Student: The target is an EfeO-type cupredoxin-like domain-containing protein from Bdellovibrionota, possibly just one domain of it: MKQFLLATFLTFGLQFAGAKEDLQNISLKVTDKGFEPSEIKVKPGTHVVLKVTRITDDTCATQIQIKEKKIKMKLDKDIEATVDLGIIKKGDIRFACGMDMISGHIVAE

The starting minibinder is: SDFFEENPLNEEERRLLEELYRELEREYEEYERNPSMSEEEFKRRLKRIYRRYQRRAKDERERSLLRRLFFRWVGKVLQ

Folding the sequences together gives this model.
């Protein structure tokens, strides 16, 4: 006789999502001076998502390039772009404009 | 396009910026007509032009105007 004690998980069964990823959303602006901030420090193993807003036309950063991640993304003025970098390993990741003339970096130490 | 209307310029500044603008337009026309030129070579030529004008600038105001015009132009062209 198989007794399935479908013990009511009424109080316990709703905790599916438990594991929060260590996701860090980081705001980044493109101004006349370049990327602000131009240096971002995170712990290795952080899942980094950049929220990038270009607020000027006087920039080469109408796109953002992150060659190490093979990312090239258009930045429309005043529209927040989401750039998902995934898990960041120990090291330095450079991001730059389409001309490679203004840049910033993410440092994971 | 609207950079010259948006920014008050004296005659020296206007001539300098118009000279940069014409040189950039000329370089772009050459790039469009030359299927052998890579985008990376085009960018190298633009950077060479930019550095030359930055060296010609007499003060920080001219450097700033040249930078802003160049970056606006590039931002439009390389979208």
């Amino acid at each position: 006789m198989k007794q399935f004690l479908l013990a009511t998980f009424l109080t316990f069964g709703l905790q599916f999502a438990g594991a929060k990823e260590d996701l860090q959303n980081i705001s980044l602006k493109v101004t006349d001076k370049g990327f602000e901030p131009s240096e971002i420090k995170v712990k290795p193993g952080t899942h980094v998502v950049l929220k990038v807003t270009r607020i000027t036309d006087d920039t080469c950063a109408t796109q953002i390039q992150i060659k190490e991640k093979k990312i090239k993304m258009k930045l429309d003025k005043d529209i927040e772009a989401t750039v998902d970098l995934g898990i960041i390993k120990k090291g330095d990741i450079r991001f730059a404009c389409g001309m490679d003339m203004i840049s910033g970096h993410i440092v994971a130490e | 396009s609207d950079f010259f209307e948006e920014n008050p310029l004296n005659e020296e500044e206007r001539r300098l910026l118009e000279e940069l603008y014409r040189e950039l337009e000329r370089e772009y026309e050459e790039y469009e007509r030359n299927p052998s030129m890579s985008e990376e070579e085009f960018k190298r030529r633009l950077k060479r032009i930019y550095r030359r004008y930055q060296r010609r600038a007499k003060d920080e105001r001219e450097r700033s105007l040249l930078r802003r015009l160049f970056f606006r132009w590039v931002g439009k062209v390389l979208q």

Tutor: All structures and binding outcomes here are computed predictions, not measurements.

Student: The first trial is Phe70Leu, in the binder's helix 3. Does predicted binding go up, go down or stay flat?

Tutor: Down, sharply. Phe70 lies against Met99 and Met101 in a target loop, while leucine reaches only Met101. A broad aromatic ring probably covers these flexible, greasy side chains better. A new salt bridge from binder Arg68 to target Asp32 does not compensate.

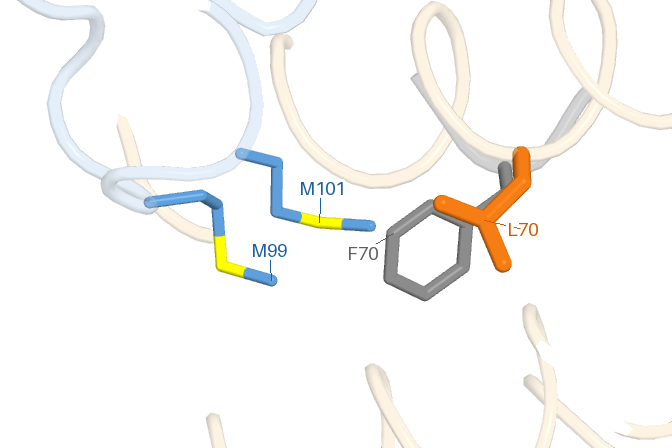
Phe70Leu beside target Met99 and Met101, with the old side chain gray, the new one orange and target residues blue. Dashes in these pictures mark polar contacts in a single prediction; a bond that most other predictions lack is treated as absent in the text.

Student: Suppose I claim Phe70Met+Arg72Asp beats the parent, still the starting design. Do you agree?

Tutor: I disagree; it is predicted to bind far worse, and cannot be placed reliably on the target. In the parent, helix 3's Arg72 touches target Asp57 and forms a salt bridge with Asp58. Aspartate there would likely repel both, but the ring at 70 is gone too, so the blame cannot be divided.

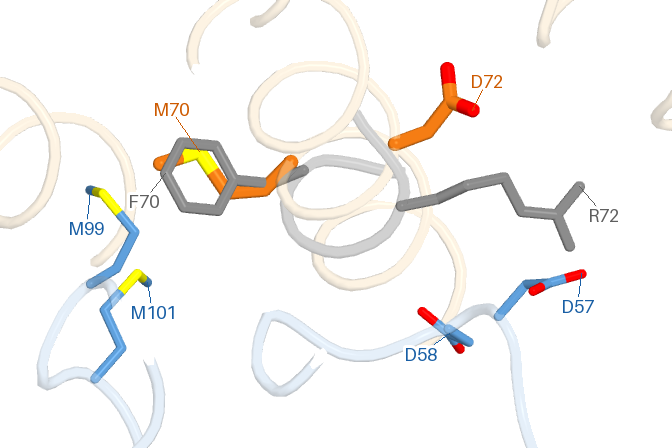
Phe70Met+Arg72Asp with target Asp57, Asp58, Met99 and Met101.

Student: Tell me what Leu46Lys+Gly75Tyr does to affinity.

Tutor: It lowers predicted affinity greatly, again leaving no trustworthy binding mode. The parent's Leu46, in helix 2, rests on target Met99, and Gly75, in helix 3, hydrogen-bonds through its backbone to target Thr62. Lysine brings charge to a greasy contact, and tyrosine may crowd a close approach. Either could be responsible.

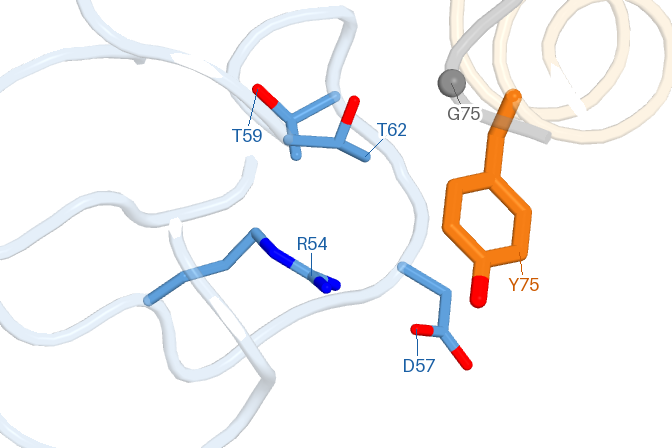
Gly75Tyr with target Arg54, Asp57, Thr59 and Thr62.

Student: Would Arg68Ala+Leu78Lys, both in helix 3, make the binder hold on more firmly?

Tutor: No, much less firmly in the model. Ala68 still touches target Asp58 but cannot keep arginine's salt bridge, and Lys78 gives up leucine's contact with target Met99. The bond from binder Gly75 to target Thr62 also disappears. Charge pairing and nonpolar contact suffer together.

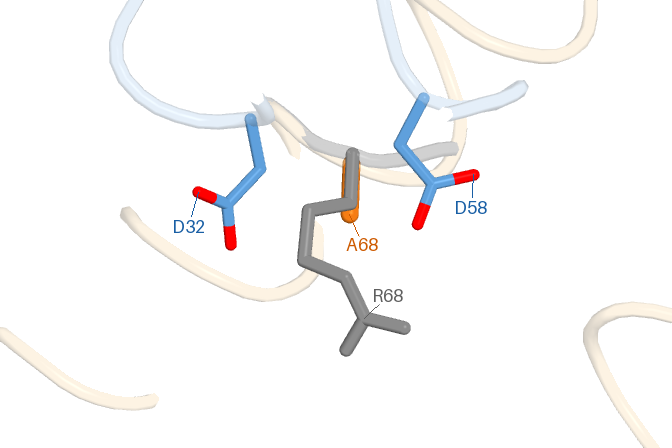
Arg68Ala with target Asp32 and Asp58.

Student: Up, down or flat for Phe70Leu+Arg72Gln?

Tutor: Far down, by prediction. Neither new side chain stays in touch with the target. The binder's Arg67, Arg68 and Gly75 also lose their polar bonds to target Asp32, Asp58 and Thr62, respectively. Neutral glutamine cannot form a salt bridge, but Phe70Leu is already damaging alone, so the cost of Arg72Gln is uncertain.

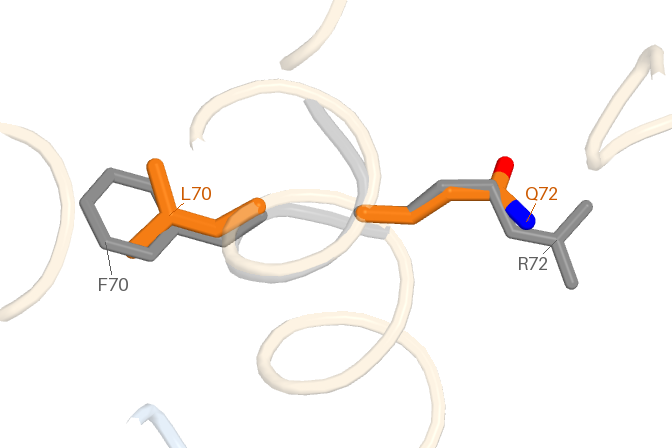
Phe70Leu+Arg72Gln, with the old binder laid onto the new pose and no target residue near enough to draw.

Student: My claim is that Glu29Arg+Asn34Asp improves on the parent. Agree?

Tutor: Disagree; predicted binding is about equal. Binder position 29, in helix 1, and position 34, in a loop, have no lasting contact with the target before or after, which probably explains why their charges matter so little.

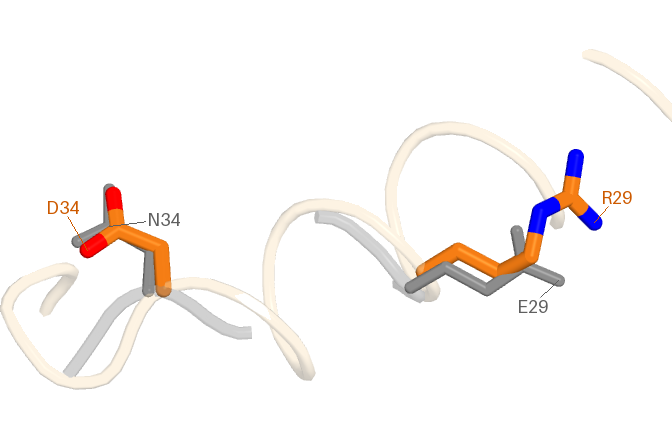
Glu29Arg+Asn34Asp, with no target residue near enough to draw.

Student: What does Ser64Asp, in helix 3, do to affinity?

Tutor: It raises the predicted affinity. Serine has no regular partner on the target, whereas aspartate just grazes Lys33 in a target loop. The contact is light, but attraction between opposite charges plausibly helps. This variant becomes the parent.

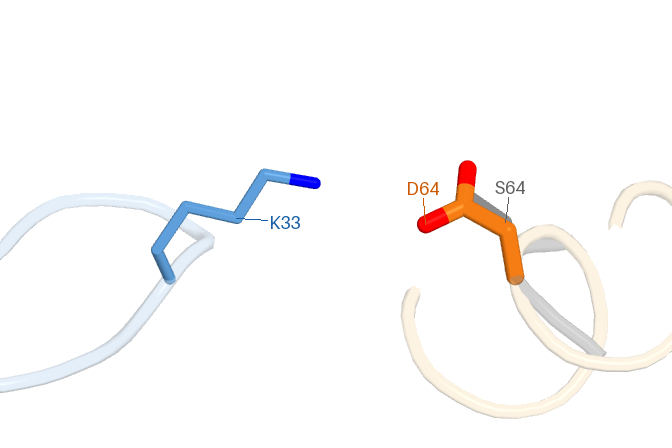
Ser64Asp beside target Lys33.

Student: With Phe71Thr, also in helix 3, would the grip be firmer?

Tutor: No, the modelled grip is far weaker. Phe71 nestles among target Thr59, Cys60, Met101 and Ile102, while threonine reaches only Thr59. Binder Val74 also loses target Cys60, and binder Leu78 loses a backbone hydrogen bond to target Gln63. A small polar side chain seemingly cannot bridge these two target loops.

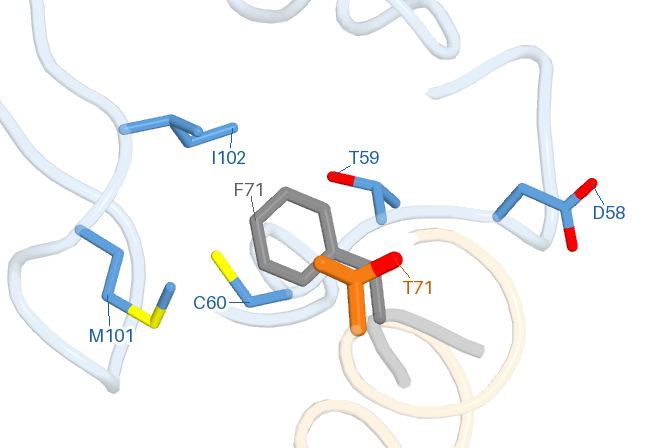
Phe71Thr with target Asp58, Thr59, Cys60, Met101 and Ile102.

Student: Which way does binding move with Asp64Glu+Phe71His?

Tutor: Down, the prediction says. Glu64 keeps the negative charge but loses the light touch on target Lys33. His71 retains target Thr59 and Cys60 but misses Met101 and Ile102. Its smaller, more polar ring may suit those nonpolar residues poorly, though either mutation could contribute.

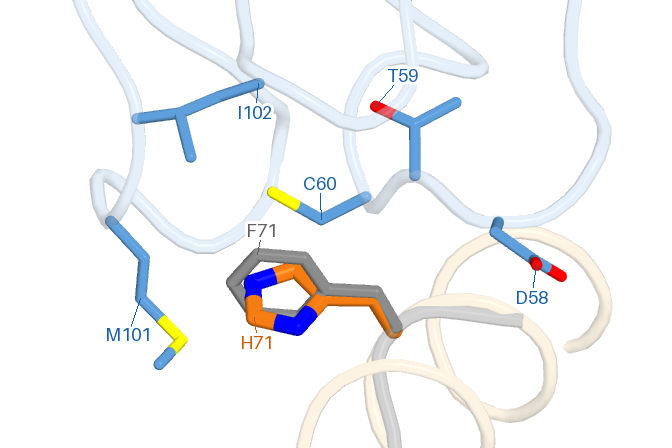
Phe71His with target Asp58, Thr59, Cys60, Met101 and Ile102.

Student: I claim Lys43Ala+Phe71Tyr is a better binder than the parent. Agree or disagree?

Tutor: Agree, it is predicted to bind better. Tyr71 keeps phenylalanine's contacts and adds a hydrogen bond between its backbone and that of target Cys60, so this bond does not involve the new hydroxyl. Ala43, in helix 2, still touches target Met99 but drops lysine's hydrogen bond to the target's Gly98 backbone.

Nearby, binder Phe42 gains target Met99, Leu46 shifts from Met99 to Met101, and Lys47 lets go of Met99. Binder Asp64 also comes near the like-charged target Asp32. Neither mutation can take sole credit, and both go into the new parent.

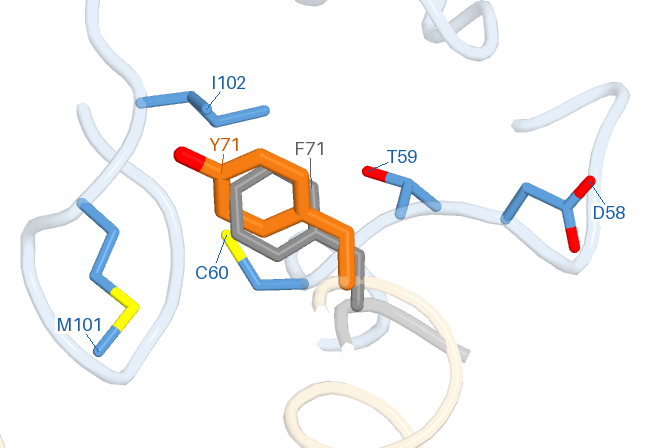
Phe71Tyr with target Asp58, Thr59, Cys60, Met101 and Ile102.

Student: Tell me how Tyr71Gln+Val74Ala affects affinity.

Tutor: Predicted affinity falls steeply, and the binder shifts position. Gln71 hydrogen-bonds to target Thr31, Thr59 and Cys60 but loses Met101. In the same helix, Val74 touches target Cys60, Met99 and Met101, whereas alanine keeps only Cys60. Added polar bonds, even with a new salt bridge from binder Lys47 to target Asp100, apparently cannot replace the nonpolar cover.

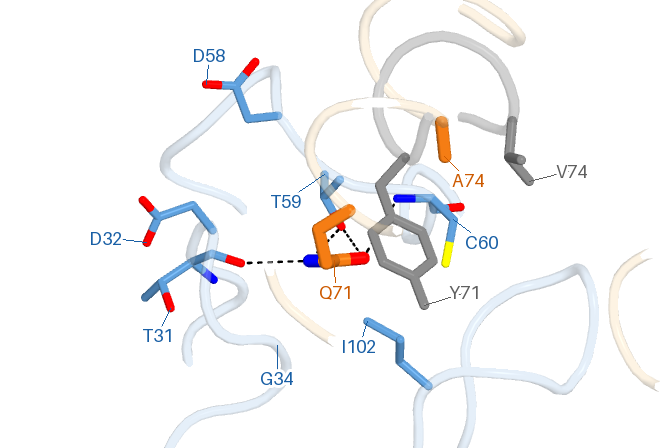
Tyr71Gln+Val74Ala with target residues including Thr31, Asp32, Thr59, Cys60 and Ile102.

Student: Would Lys47Tyr+Arg68His hold the target more firmly?

Tutor: No, it is expected to hold far less firmly. Lys47, in helix 2, leans on target Met101, and tyrosine loses that contact. His68 touches target Asp32 and hydrogen-bonds to Asp58, but being mostly neutral it lacks arginine's salt bridge. Binder Tyr71 also loses its backbone bond to target Cys60. As with Arg68Ala, the missing charge is a suspect, but neither trial isolates it.

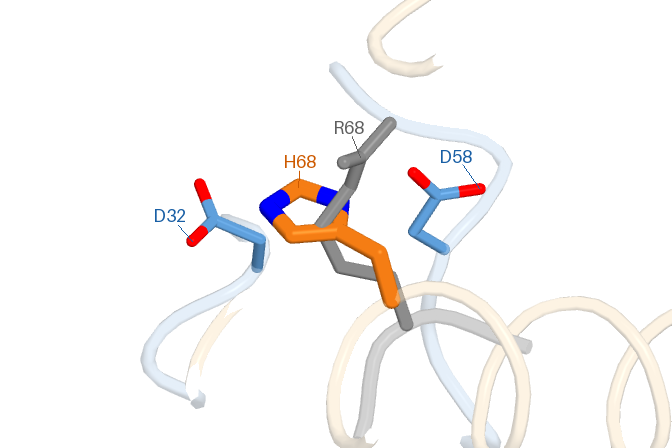
Arg68His with target Asp32 and Asp58.

Student: Asn34Asp on its own: up, down or flat?

Tutor: Flat, as computed. This binder loop position remains clear of the target. Elsewhere, binder Leu46 regains target Met99 and Lys47 hydrogen-bonds to the target's Asp100 backbone, without evident benefit. The parent stays.

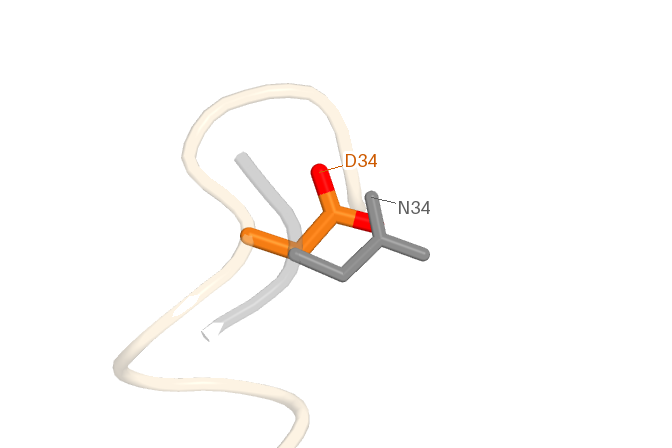
Asn34Asp, with no target residue near enough to draw.

Student: Say I claim Lys47Arg outdoes the parent. Do you agree?

Tutor: No, the two are predicted to bind about equally. Arginine leans on target Met101 as lysine does, probably because both have long, flexible carbon chains. Binder Glu39 picks up target Met99 with no clear gain, so the parent keeps lysine.

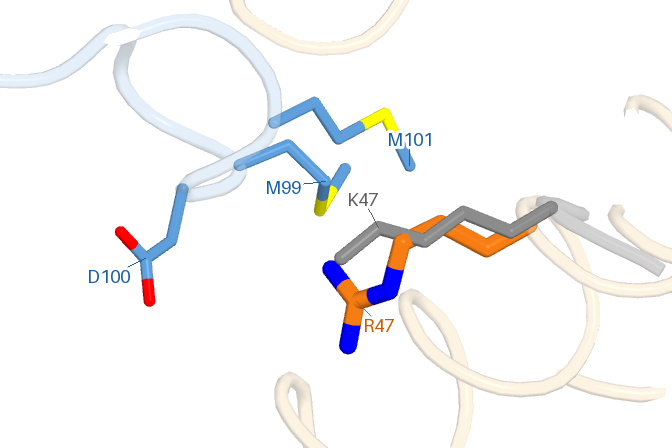
Lys47Arg with target Met99, Asp100 and Met101.

Student: What happens to affinity with Phe70Pro?

Tutor: The prediction drops a long way, with no dependable docking position. The ring that touches target Met101 in the parent is gone, and proline, lacking a backbone amide hydrogen, probably disrupts helix 3 as well.

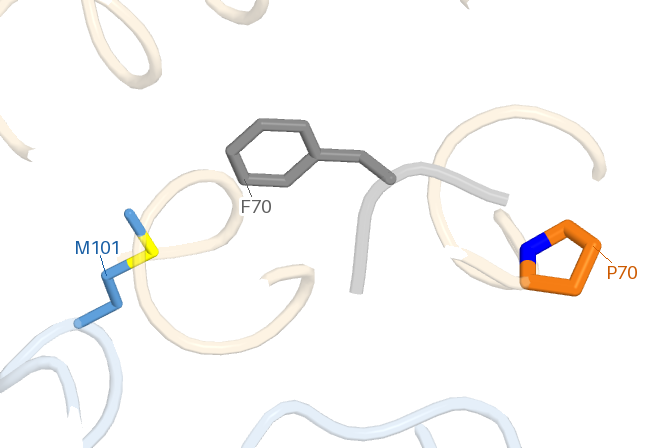
Phe70Pro, with the variant laid onto the earlier design's pose beside target Met101.

Student: Would Lys47Leu+Tyr50His, both in helix 2, give a firmer hold?

Tutor: Yes, a firmer one in the model, and both are kept. Leu47 retains the contact with target Met101, and an uncharged aliphatic side chain may suit methionine better. Tyr50 touches that methionine in the starting design but no longer in the parent, and His50 stays off the target too. Binder Glu39 gains target Met99, though it does that with Lys47Arg without benefit. The contacts do not clearly explain the improvement or single out either mutation.

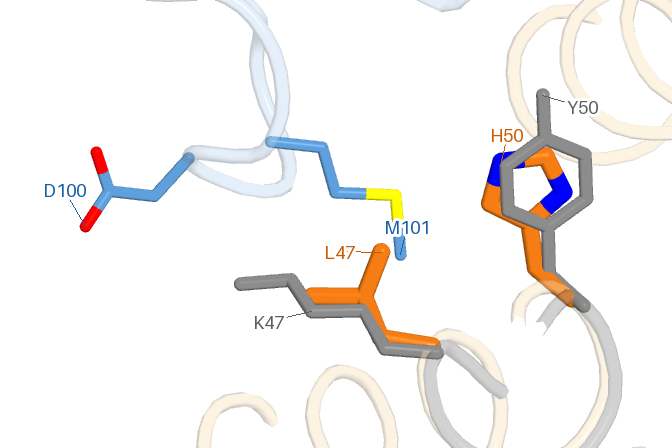
Lys47Leu+Tyr50His with target Asp100 and Met101.

Student: Which design is best overall?

Tutor: That one, carrying Lys43Ala+Lys47Leu+Tyr50His+Ser64Asp+Phe71Tyr. It is predicted to bind far better than the start, with a confidently modelled interface. Its sequence is: SDFFEENPLNEEERRLLEELYRELEREYEEYERNPSMSEEEFARRLLRIHRRYQRRAKDERERDLLRRLFYRWVGKVLQ

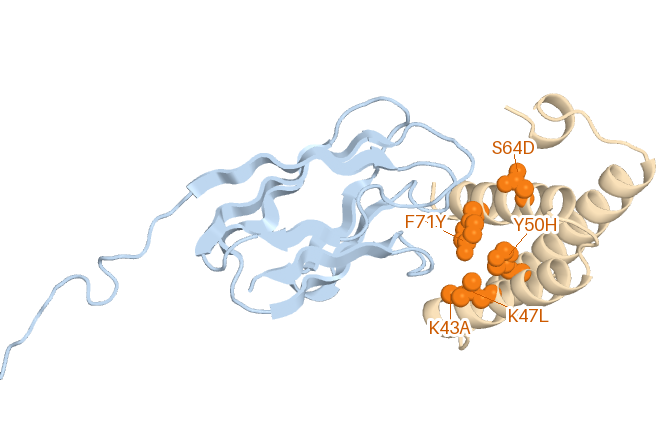
The whole final complex, with the target pale blue, the binder pale orange and the side chains that differ from the start as orange spheres.

Student: So what does this target want from a binder?

Tutor: The predictions favor nonpolar cover for the target's Met99 and Met101, supplied by binder Phe42, Leu46, Leu47, Phe70, Val74 and Leu78. They favor phenylalanine at 70 and a large aromatic ring at 71, either phenylalanine or tyrosine, spanning target Thr59, Cys60, Met101 and Ile102.

Around that core they favor complementary charges: binder Arg68 and Arg72 against target Asp58, and binder Asp64 and Arg67, which in the final model form salt bridges with target Lys33 and Asp32, respectively. Glycine at binder position 75 seems to suit the close backbone approach to target Thr62.

They argue against smaller side chains at binder positions 70 and 71, and against proline at 70. Judging only from paired mutations, also avoid lysine at 46 or 78, tyrosine at 47 or 75, alanine at 74, and losing the positive charge at 68 or 72. The changes tried away from the interface, at 29 and 34, make little predicted difference.